The target is a DUF1573 domain-containing protein from Flavobacteriia.

Target sequence: MKKLIRTLLVGCLLVSFSCKKKDENAISNSEMQNEAKPYVESEVGKTKVEFDRLVHNFGKIEQGEVVETTFHIKNVGDNDLYILDAHGSCGCTVPQVEKDVVKPGDSTPINVKFDSNGKKGDLTKTINIRCNTENAIEQVKIKVSIKAK

Starting minibinder: SLQRTRRAFLRQFKEAQAVVEEIVRRVERGESFRREIRRLIRILERMRRTLRRFLRELRGSPDYNSEEKIRMRITLKRYLFTVIIEIKKLRALQ

Predicted structure:
Amino acid sequence: MKKLIRTLLVGCLLVSFSCKKKDENAISNSEMQNEAKPYVESEVGKTKVEFDRLVHNFGKIEQGEVVETTFHIKNVGDNDLYILDAHGSCGCTVPQVEKDVVKPGDSTPINVKFDSNGKKGDLTKTINIRCNTENAIEQVKIKVSIKAK
Amino acid sequence: SLQRTRRAFLRQFKEAQAVVEEIVRRVERGESFRREIRRLIRILERMRRTLRRFLRELRGSPDYNSEEKIRMRITLKRYLFTVIIEIKKLRALQ
């Protein structure tokens, strides 16, 4: 018990933070990127998700409109869902996840805004969600038909 | 500011390391360490709040471009999830 507790506390916490050397100044962007990673996705139990839908079709909109929709991601597995990142395939598509840790059985909204300014025609945009599922990246899509002015 | 929040996180990390070292010493001596576990949980809870503040401040920062913010956000979330997981493990020891 003593040896196991010592190994668990020292190993987990020190491995997570131990590669960080003395920091004399503010952490730079490069230093943050080059630190030993405190979390490895393969070390966290994987879970499964379900979306309320995989595609949202905004239909026809006029160029310059900003439209938005909300997807719901549900944790249907046995482990906590950890959402590291959500981003659109272009800067015109901005996802926002309300929770980054979702317990089994719970859901969280993913709010998606799309700005049609400077765009035209029929578009499909992908939202990538990096998380601890088997796929590592889960996807939903939006579709839109943009009428030029 | 991001700089102040970063410094606060580093102080809390060093404080957490010191408590872990004291727990290890107590385990080696066969001494009780329940109070030290509770102290470590409190430090980790502060670190969780500091990391969430860091993420909020990064979102609004004019100092970084979109790609930099993505990389920094992922790194900060990895720290945050480590802290959340360690709190859970430590509470299970209580």

All structures and effects described here are model predictions, and none has been checked by experiment.

## Candidate 1

The binder mutations F13→Y, T75→D and K77→R together score above the starting design. On helix 1, Y13 trades packing on target F17 for packing on V15 and hydrogen bonds to the backbone of L13 and V15. On helix 3, D75 gives up the contact with target M32 and only grazes N29 and Q33.

R77 still lies against target L84 and D100, but moves its backbone hydrogen bond from I83 to L84 and adds a salt bridge to D100. Arginine's broad, charged tip suits a site offering both carbonyls and a carboxylate, though no single mutation can take the credit. All three are carried forward.

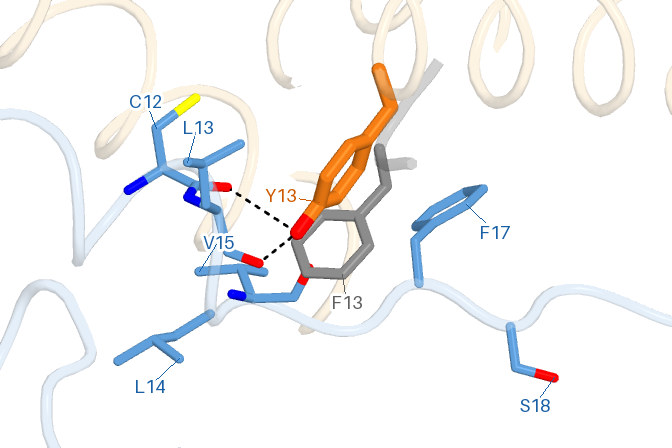
F13→Y near target L13, V15 and F17, with the old side chain in gray, the new one in orange and target residues in blue. The close-ups each come from a single predicted structure, whose polar contacts are dashed; the text counts only contacts that most of the models share.

## Candidate 2

Combining F9→L, Y79→T and K89→Y is predicted to be severely deleterious. The model cannot place this binder with confidence, so there are no new contacts to interpret. Beforehand, F9 and Y79 both rest on target F17, Y79 also touches V15, and K89 packs on target L8 and pairs with E43. Removing two aromatic rings and a charge at once may cost too much, and the mutations are dropped.

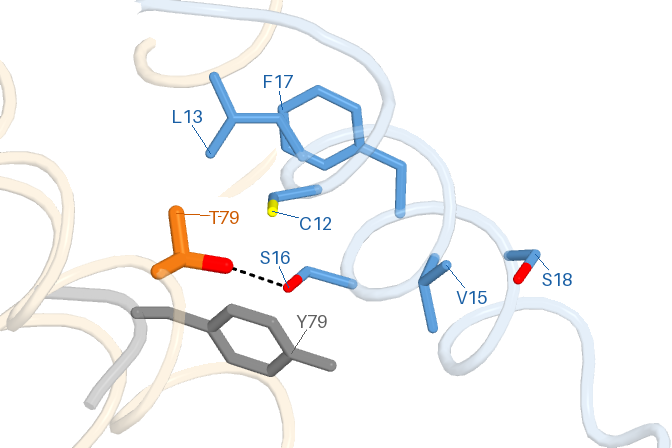
Y79→T with target V15, S16 and F17.

## Candidate 3

With Y13→F, E28→I and I74→L, the design scores far below the best design so far. The binder shifts, and F13, lacking a hydroxyl, packs on target V15 and S16 without the backbone hydrogen bonds. I28 loses the glutamate's salt bridge to target R6 and its packing on K2. On helix 3, L74 barely reaches target D85, whereas isoleucine sits against both D85 and R130. Any of these losses could matter, and the set is discarded.

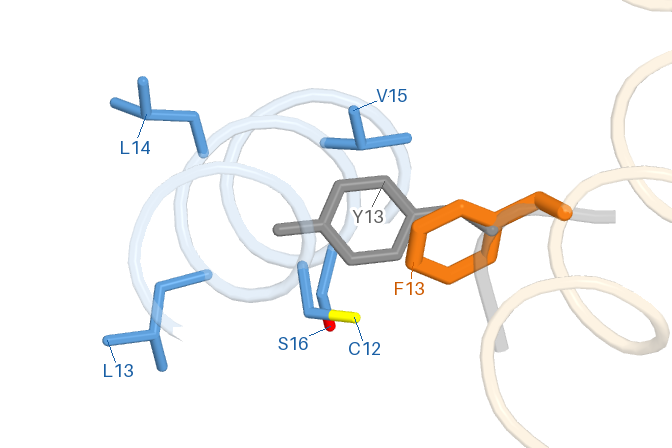
Y13→F beside target L13, V15 and S16.

## Candidate 4

The pair V27→I and R78→Y is expected to give a stronger binder. I27 touches target K2 just as valine does. The larger change is on helix 3, where R78 offers only a salt bridge to target E41. Y78 hydrogen-bonds to that same glutamate and also packs against Q33, A36, K37, V40 and L84.

Tyrosine can cover this partly nonpolar surface while keeping a polar partner for E41, which makes it the likelier contributor, although it is not tried alone. Binder I85 also gains packing on target Y39, V40 and E43. Both mutations stay.

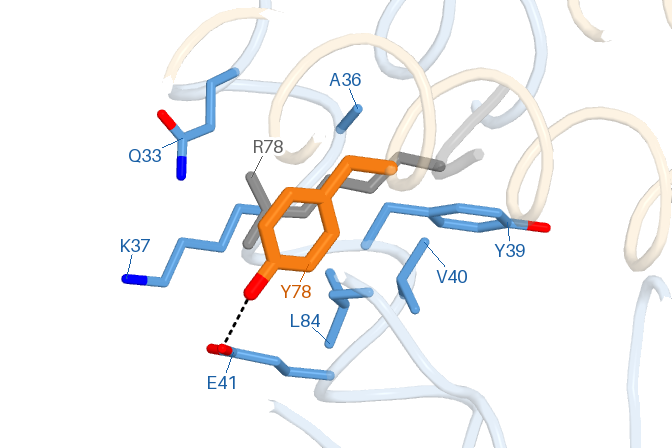
R78→Y among target Q33, A36, K37, V40, E41 and L84.

## Candidate 5

I23→V is predicted to be neutral. This helix 1 isoleucine only brushes target L9, and the shorter valine has no consistent contact. There seems to be little to lose here, and the best design so far keeps I23.

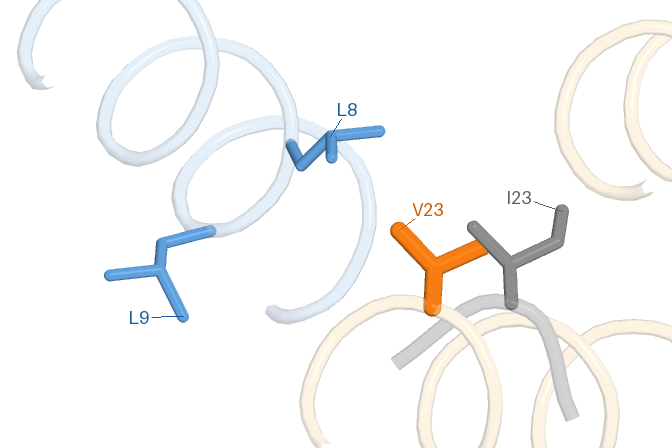
I23→V near target L8 and L9.

## Candidate 6

R48→E, a charge reversal on helix 2, is predicted to be beneficial. Neither side chain makes a lasting contact with the target, so direct contacts do not explain the gain. Elsewhere, binder R77 adds a salt bridge to target D85, R73 packs on D85 and R59 packs on Q96, while Y13 leaves target F17. The glutamate may act indirectly by changing the charge balance of an arginine-rich helix. It joins the best design so far.

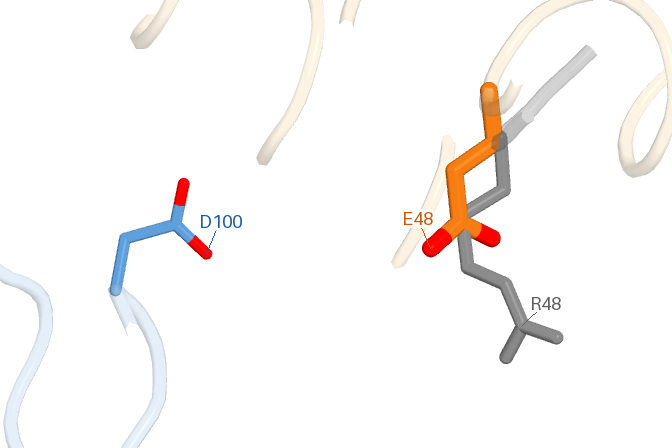
R48→E with target D100.

## Candidate 7

L80→F on helix 3 is expected to make a weaker binder. The ring packs on target D100, which leucine hardly touches, but a carboxylate is a poor partner for a hydrophobic group. Binder R77 loses its salt bridge to target D85, and R59 its hydrogen bond to the P95 backbone. New hydrogen bonds to target N25 and Q33 apparently do not compensate. The extra bulk may disturb the neighboring polar contacts, and L80 is retained.

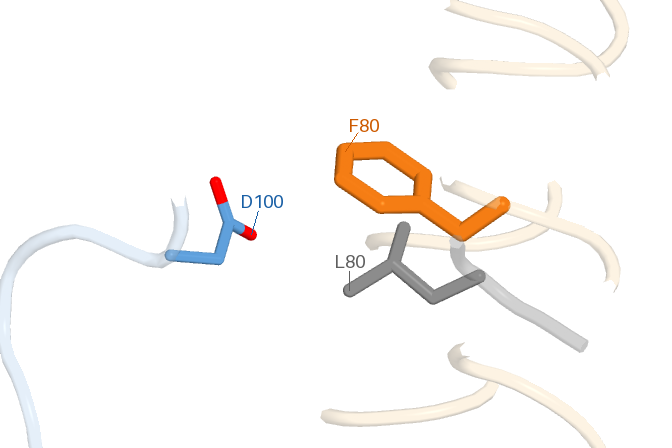
L80→F next to target D100.

## Candidate 8

F81→Y is predicted to be damaging. Either ring, projecting from helix 3, sits among target V40, Y82, I83, L84, D100 and V101, and tyrosine even adds hydrogen bonds to the backbone of I83 and D100. However, binder R73 stops packing on target D85, and R77 loses its salt bridge there.

Burying a hydroxyl in this largely hydrophobic pocket may cost more than its bonds return, or may nudge the helix away from D85. F81 stays.

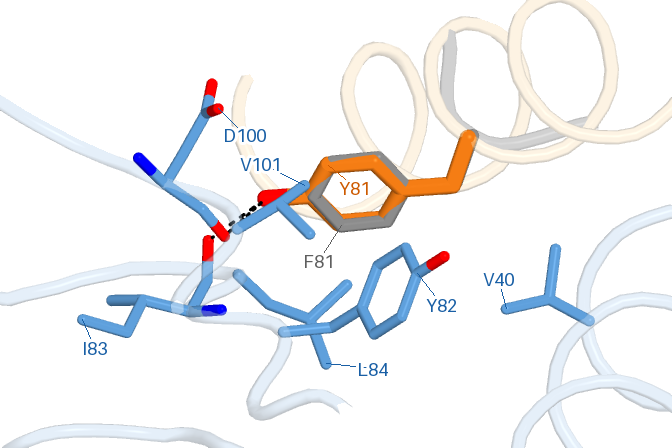
F81→Y among target V40, Y82, I83, L84, D100 and V101, with the old binder overlaid on the new pose.

## Candidate 9

L44→M scores level with the best design so far. The binder's placement shifts, but neither residue at this helix 2 position engages the target steadily. Exchanging similar hydrophobic side chains outside the interface plausibly matters little, and the mutation is not kept.

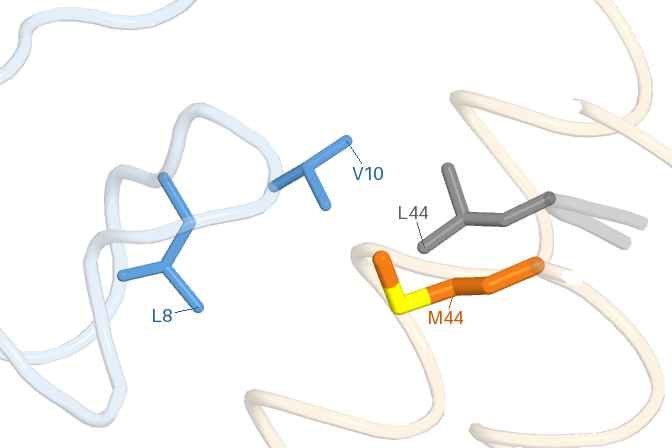
L44→M with target L8 and V10.

## Candidate 10

L10→M on helix 1 is predicted to be tolerated, with no clear gain. Methionine reaches target F17, where leucine has no regular partner, and binder L93 picks up target L4. These nonpolar pairings are chemically reasonable but appear to add little, so L10 remains.

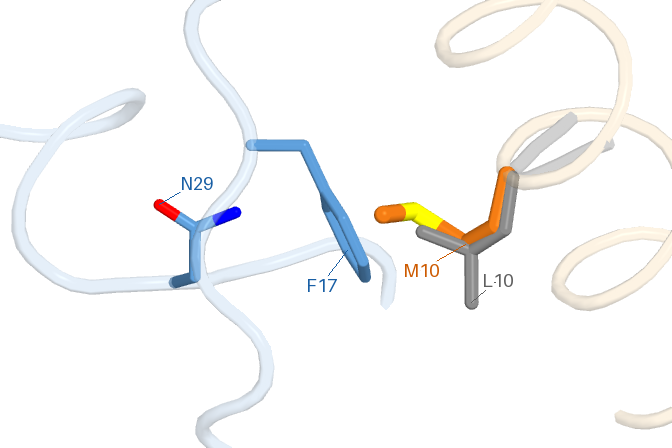
L10→M near target F17 and N29, with the old binder overlaid on the new pose.

## Candidate 11

The predicted effect of V20→A is neutral. By this stage, V20 on helix 1 has no dependable target contact. Alanine packs on target L9, while binder R59 loses its hydrogen bond to the P95 backbone. The two changes may offset each other or both be minor, and valine is kept.

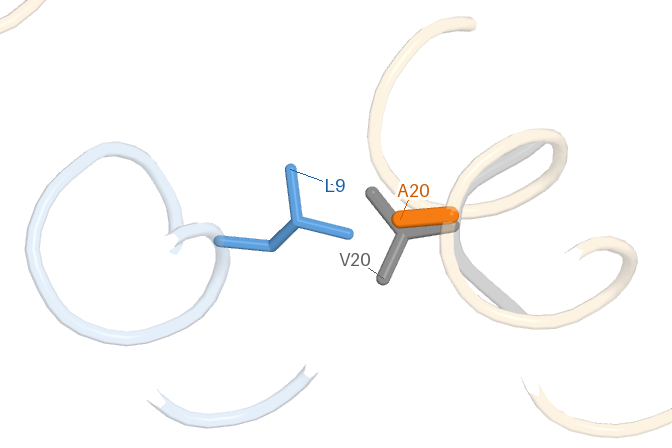
V20→A beside target L9, with the old binder overlaid on the new pose.

## Candidate 12

Y13→T scores about the same as the best design so far. Y13 no longer holds the backbone hydrogen bonds seen in candidate 1, or any other steady target contact, and threonine simply packs on target L14. Whatever tyrosine contributes earlier, its ring seems dispensable in this background. With nothing gained, Y13 stays.

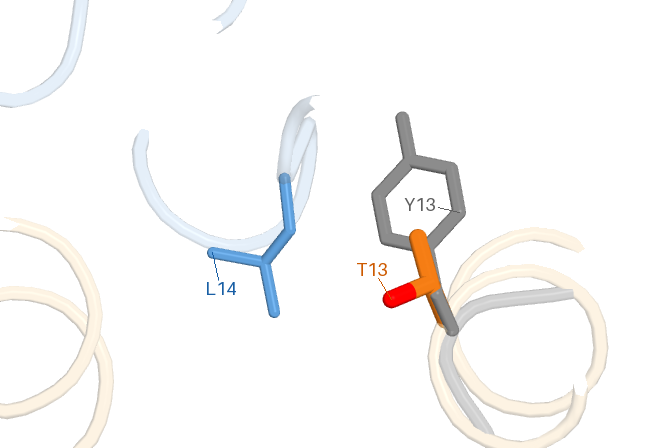
Y13→T near target L14, with the old binder overlaid on the new pose.

## Candidate 13

Together, I74→M, R77→K and L93→Y are predicted to be deleterious. M74 keeps the packing on target D85 but loses R130, as leucine does in candidate 3. K77 still pairs with target D100, but has no bridge to D85, and its backbone hydrogen bond returns from L84 to I83. Y93 just skims target L4, where leucine has no stable contact.

The binder moves, R73 lets go of target D85, and Y78 loses its hydrogen bond to E41. Lysine may be less able than arginine to span both aspartates, though the mutations cannot be judged separately. None is kept.

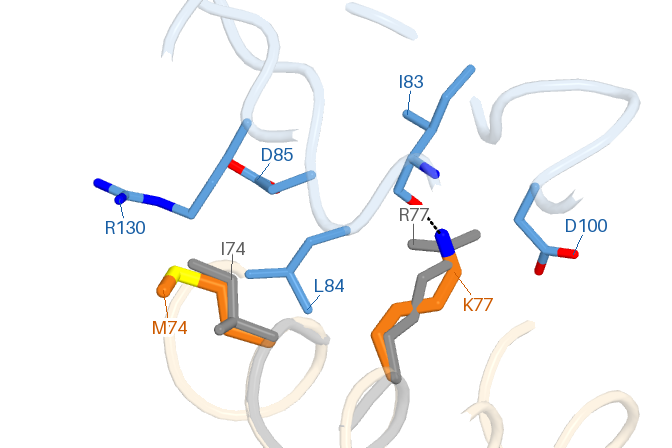
R77→K and I74→M with target I83, L84, D85, D100 and R130, the old binder overlaid on the new pose.

## Candidate 14

Y79→F on helix 3 is predicted to be tolerated, scoring much as before. Phenylalanine keeps the packing on target A36 and adds M32 as the binder shifts. The hydroxyl therefore seems unnecessary, and candidate 2 changes too much to show whether the ring itself is needed. Y79 is left in place.

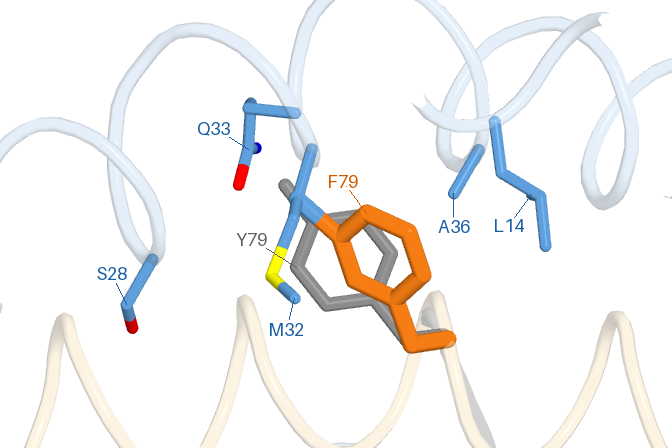
Y79→F near target M32 and A36, with the old binder overlaid on the new pose.

## Candidate 15

The combination of I37→V and I70→L scores below the best design so far. Position 37 on helix 2 has no steady target contact with either residue. On helix 3, I70 packs against target H87, whereas L70 only grazes H87 and D85. Binder R73 and I74 also lose their packing on target D85, and R77 its salt bridge.

Leucine's different branching may seat this end of the helix less well, although an effect of V37 on the binder's own fold cannot be excluded. Both isoleucines remain.

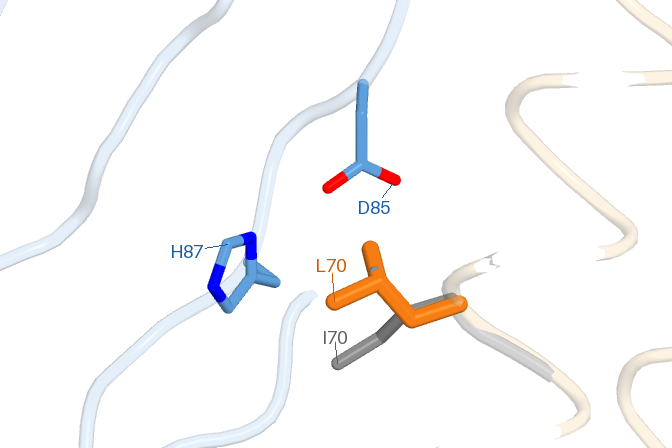
I70→L beside target D85 and H87, with the old binder overlaid on the new pose.

## Candidate 16

With V20→I and L76→Y, the design is expected to be a much weaker binder. Both positions start without steady target contacts and gain some: I20 packs on target L9, C12 and L13, and Y76 on helix 3 packs on and hydrogen-bonds to N29.

The binder shifts, however, and R77 loses its bridge to target D85 and its packing on D100, while R73 stops packing on D85. The larger side chains may favor a placement that sacrifices more useful contacts. Neither is adopted.

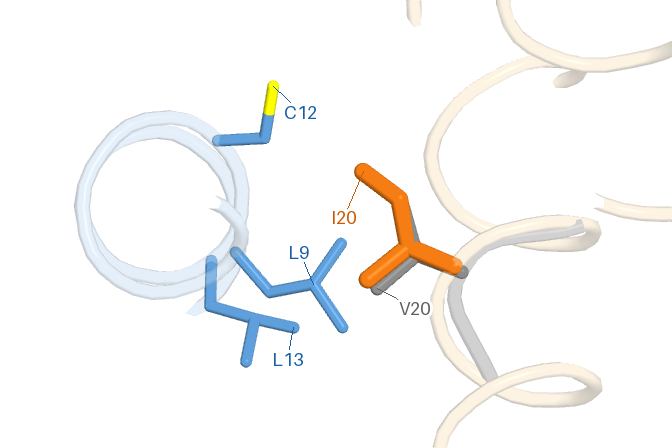
V20→I with target L9, C12 and L13, the old binder overlaid on the new pose.

## Candidate 17

I27→Y on helix 1 is predicted to be neutral. I27 by now has no steady target partner, while tyrosine packs on target M1, K2 and I5. The binder shifts and also picks up contacts with target V15, S16 and F17. Once again, added contact with the target's N-terminal segment brings no predicted benefit, and I27 is kept.

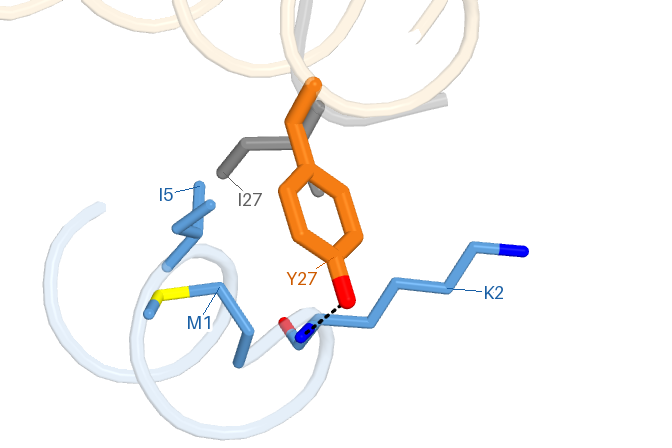
I27→Y near target M1, K2 and I5, with the old binder overlaid on the new pose.

## The final design

The best overall is candidate 6, carrying F13→Y, V27→I, R48→E, T75→D, K77→R and R78→Y. It scores far above the starting design, and its interface is modelled with confidence.

Final sequence: SLQRTRRAFLRQYKEAQAVVEEIVRRIERGESFRREIRRLIRILERMERTLRRFLRELRGSPDYNSEEKIRMRIDLRYYLFTVIIEIKKLRALQ

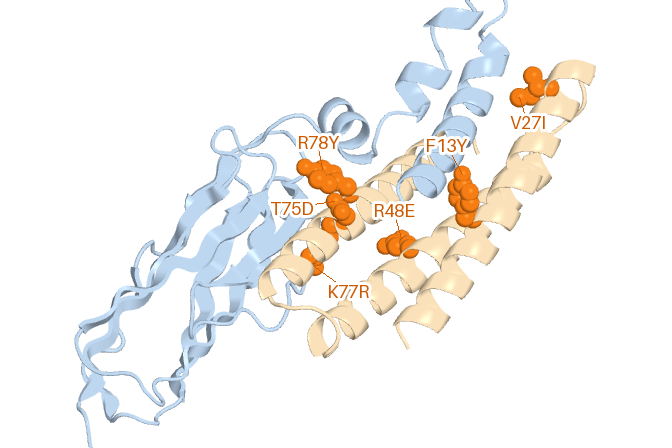
The whole final complex, with the target in pale blue, the binder in pale orange and side chains that differ from the start as orange spheres.

## What this target wants

The predictions favor an interface carried by binder helix 3. At its center, they prefer phenylalanine to tyrosine at 81, in the pocket around target V40, I83, L84 and V101. They also favor tyrosine at 78, covering target A36, K37 and V40 while bonding to E41, and arginine at 77, bridging D85 and D100. Isoleucines at 70 and 74 fit against target H87, D85 and R130. The preferences at 70, 74, 77 and 78 come from combined mutations and are less certain.

Around this core, binder I85 packs on target Y39 and V40, and basic side chains meet target acids: R52 with D100, R73 with D85, K88 with D80 and K89 with E43. Glutamate is favored over arginine at 48, apparently indirectly.

The predictions argue against a bulky ring at 80, a hydroxyl at 81, and chasing contacts with the target's N-terminal segment. Above all, they favor preserving the salt bridge from binder R77 to target D85: once it has formed, every candidate that loses it scores lower, even when it gains contacts elsewhere.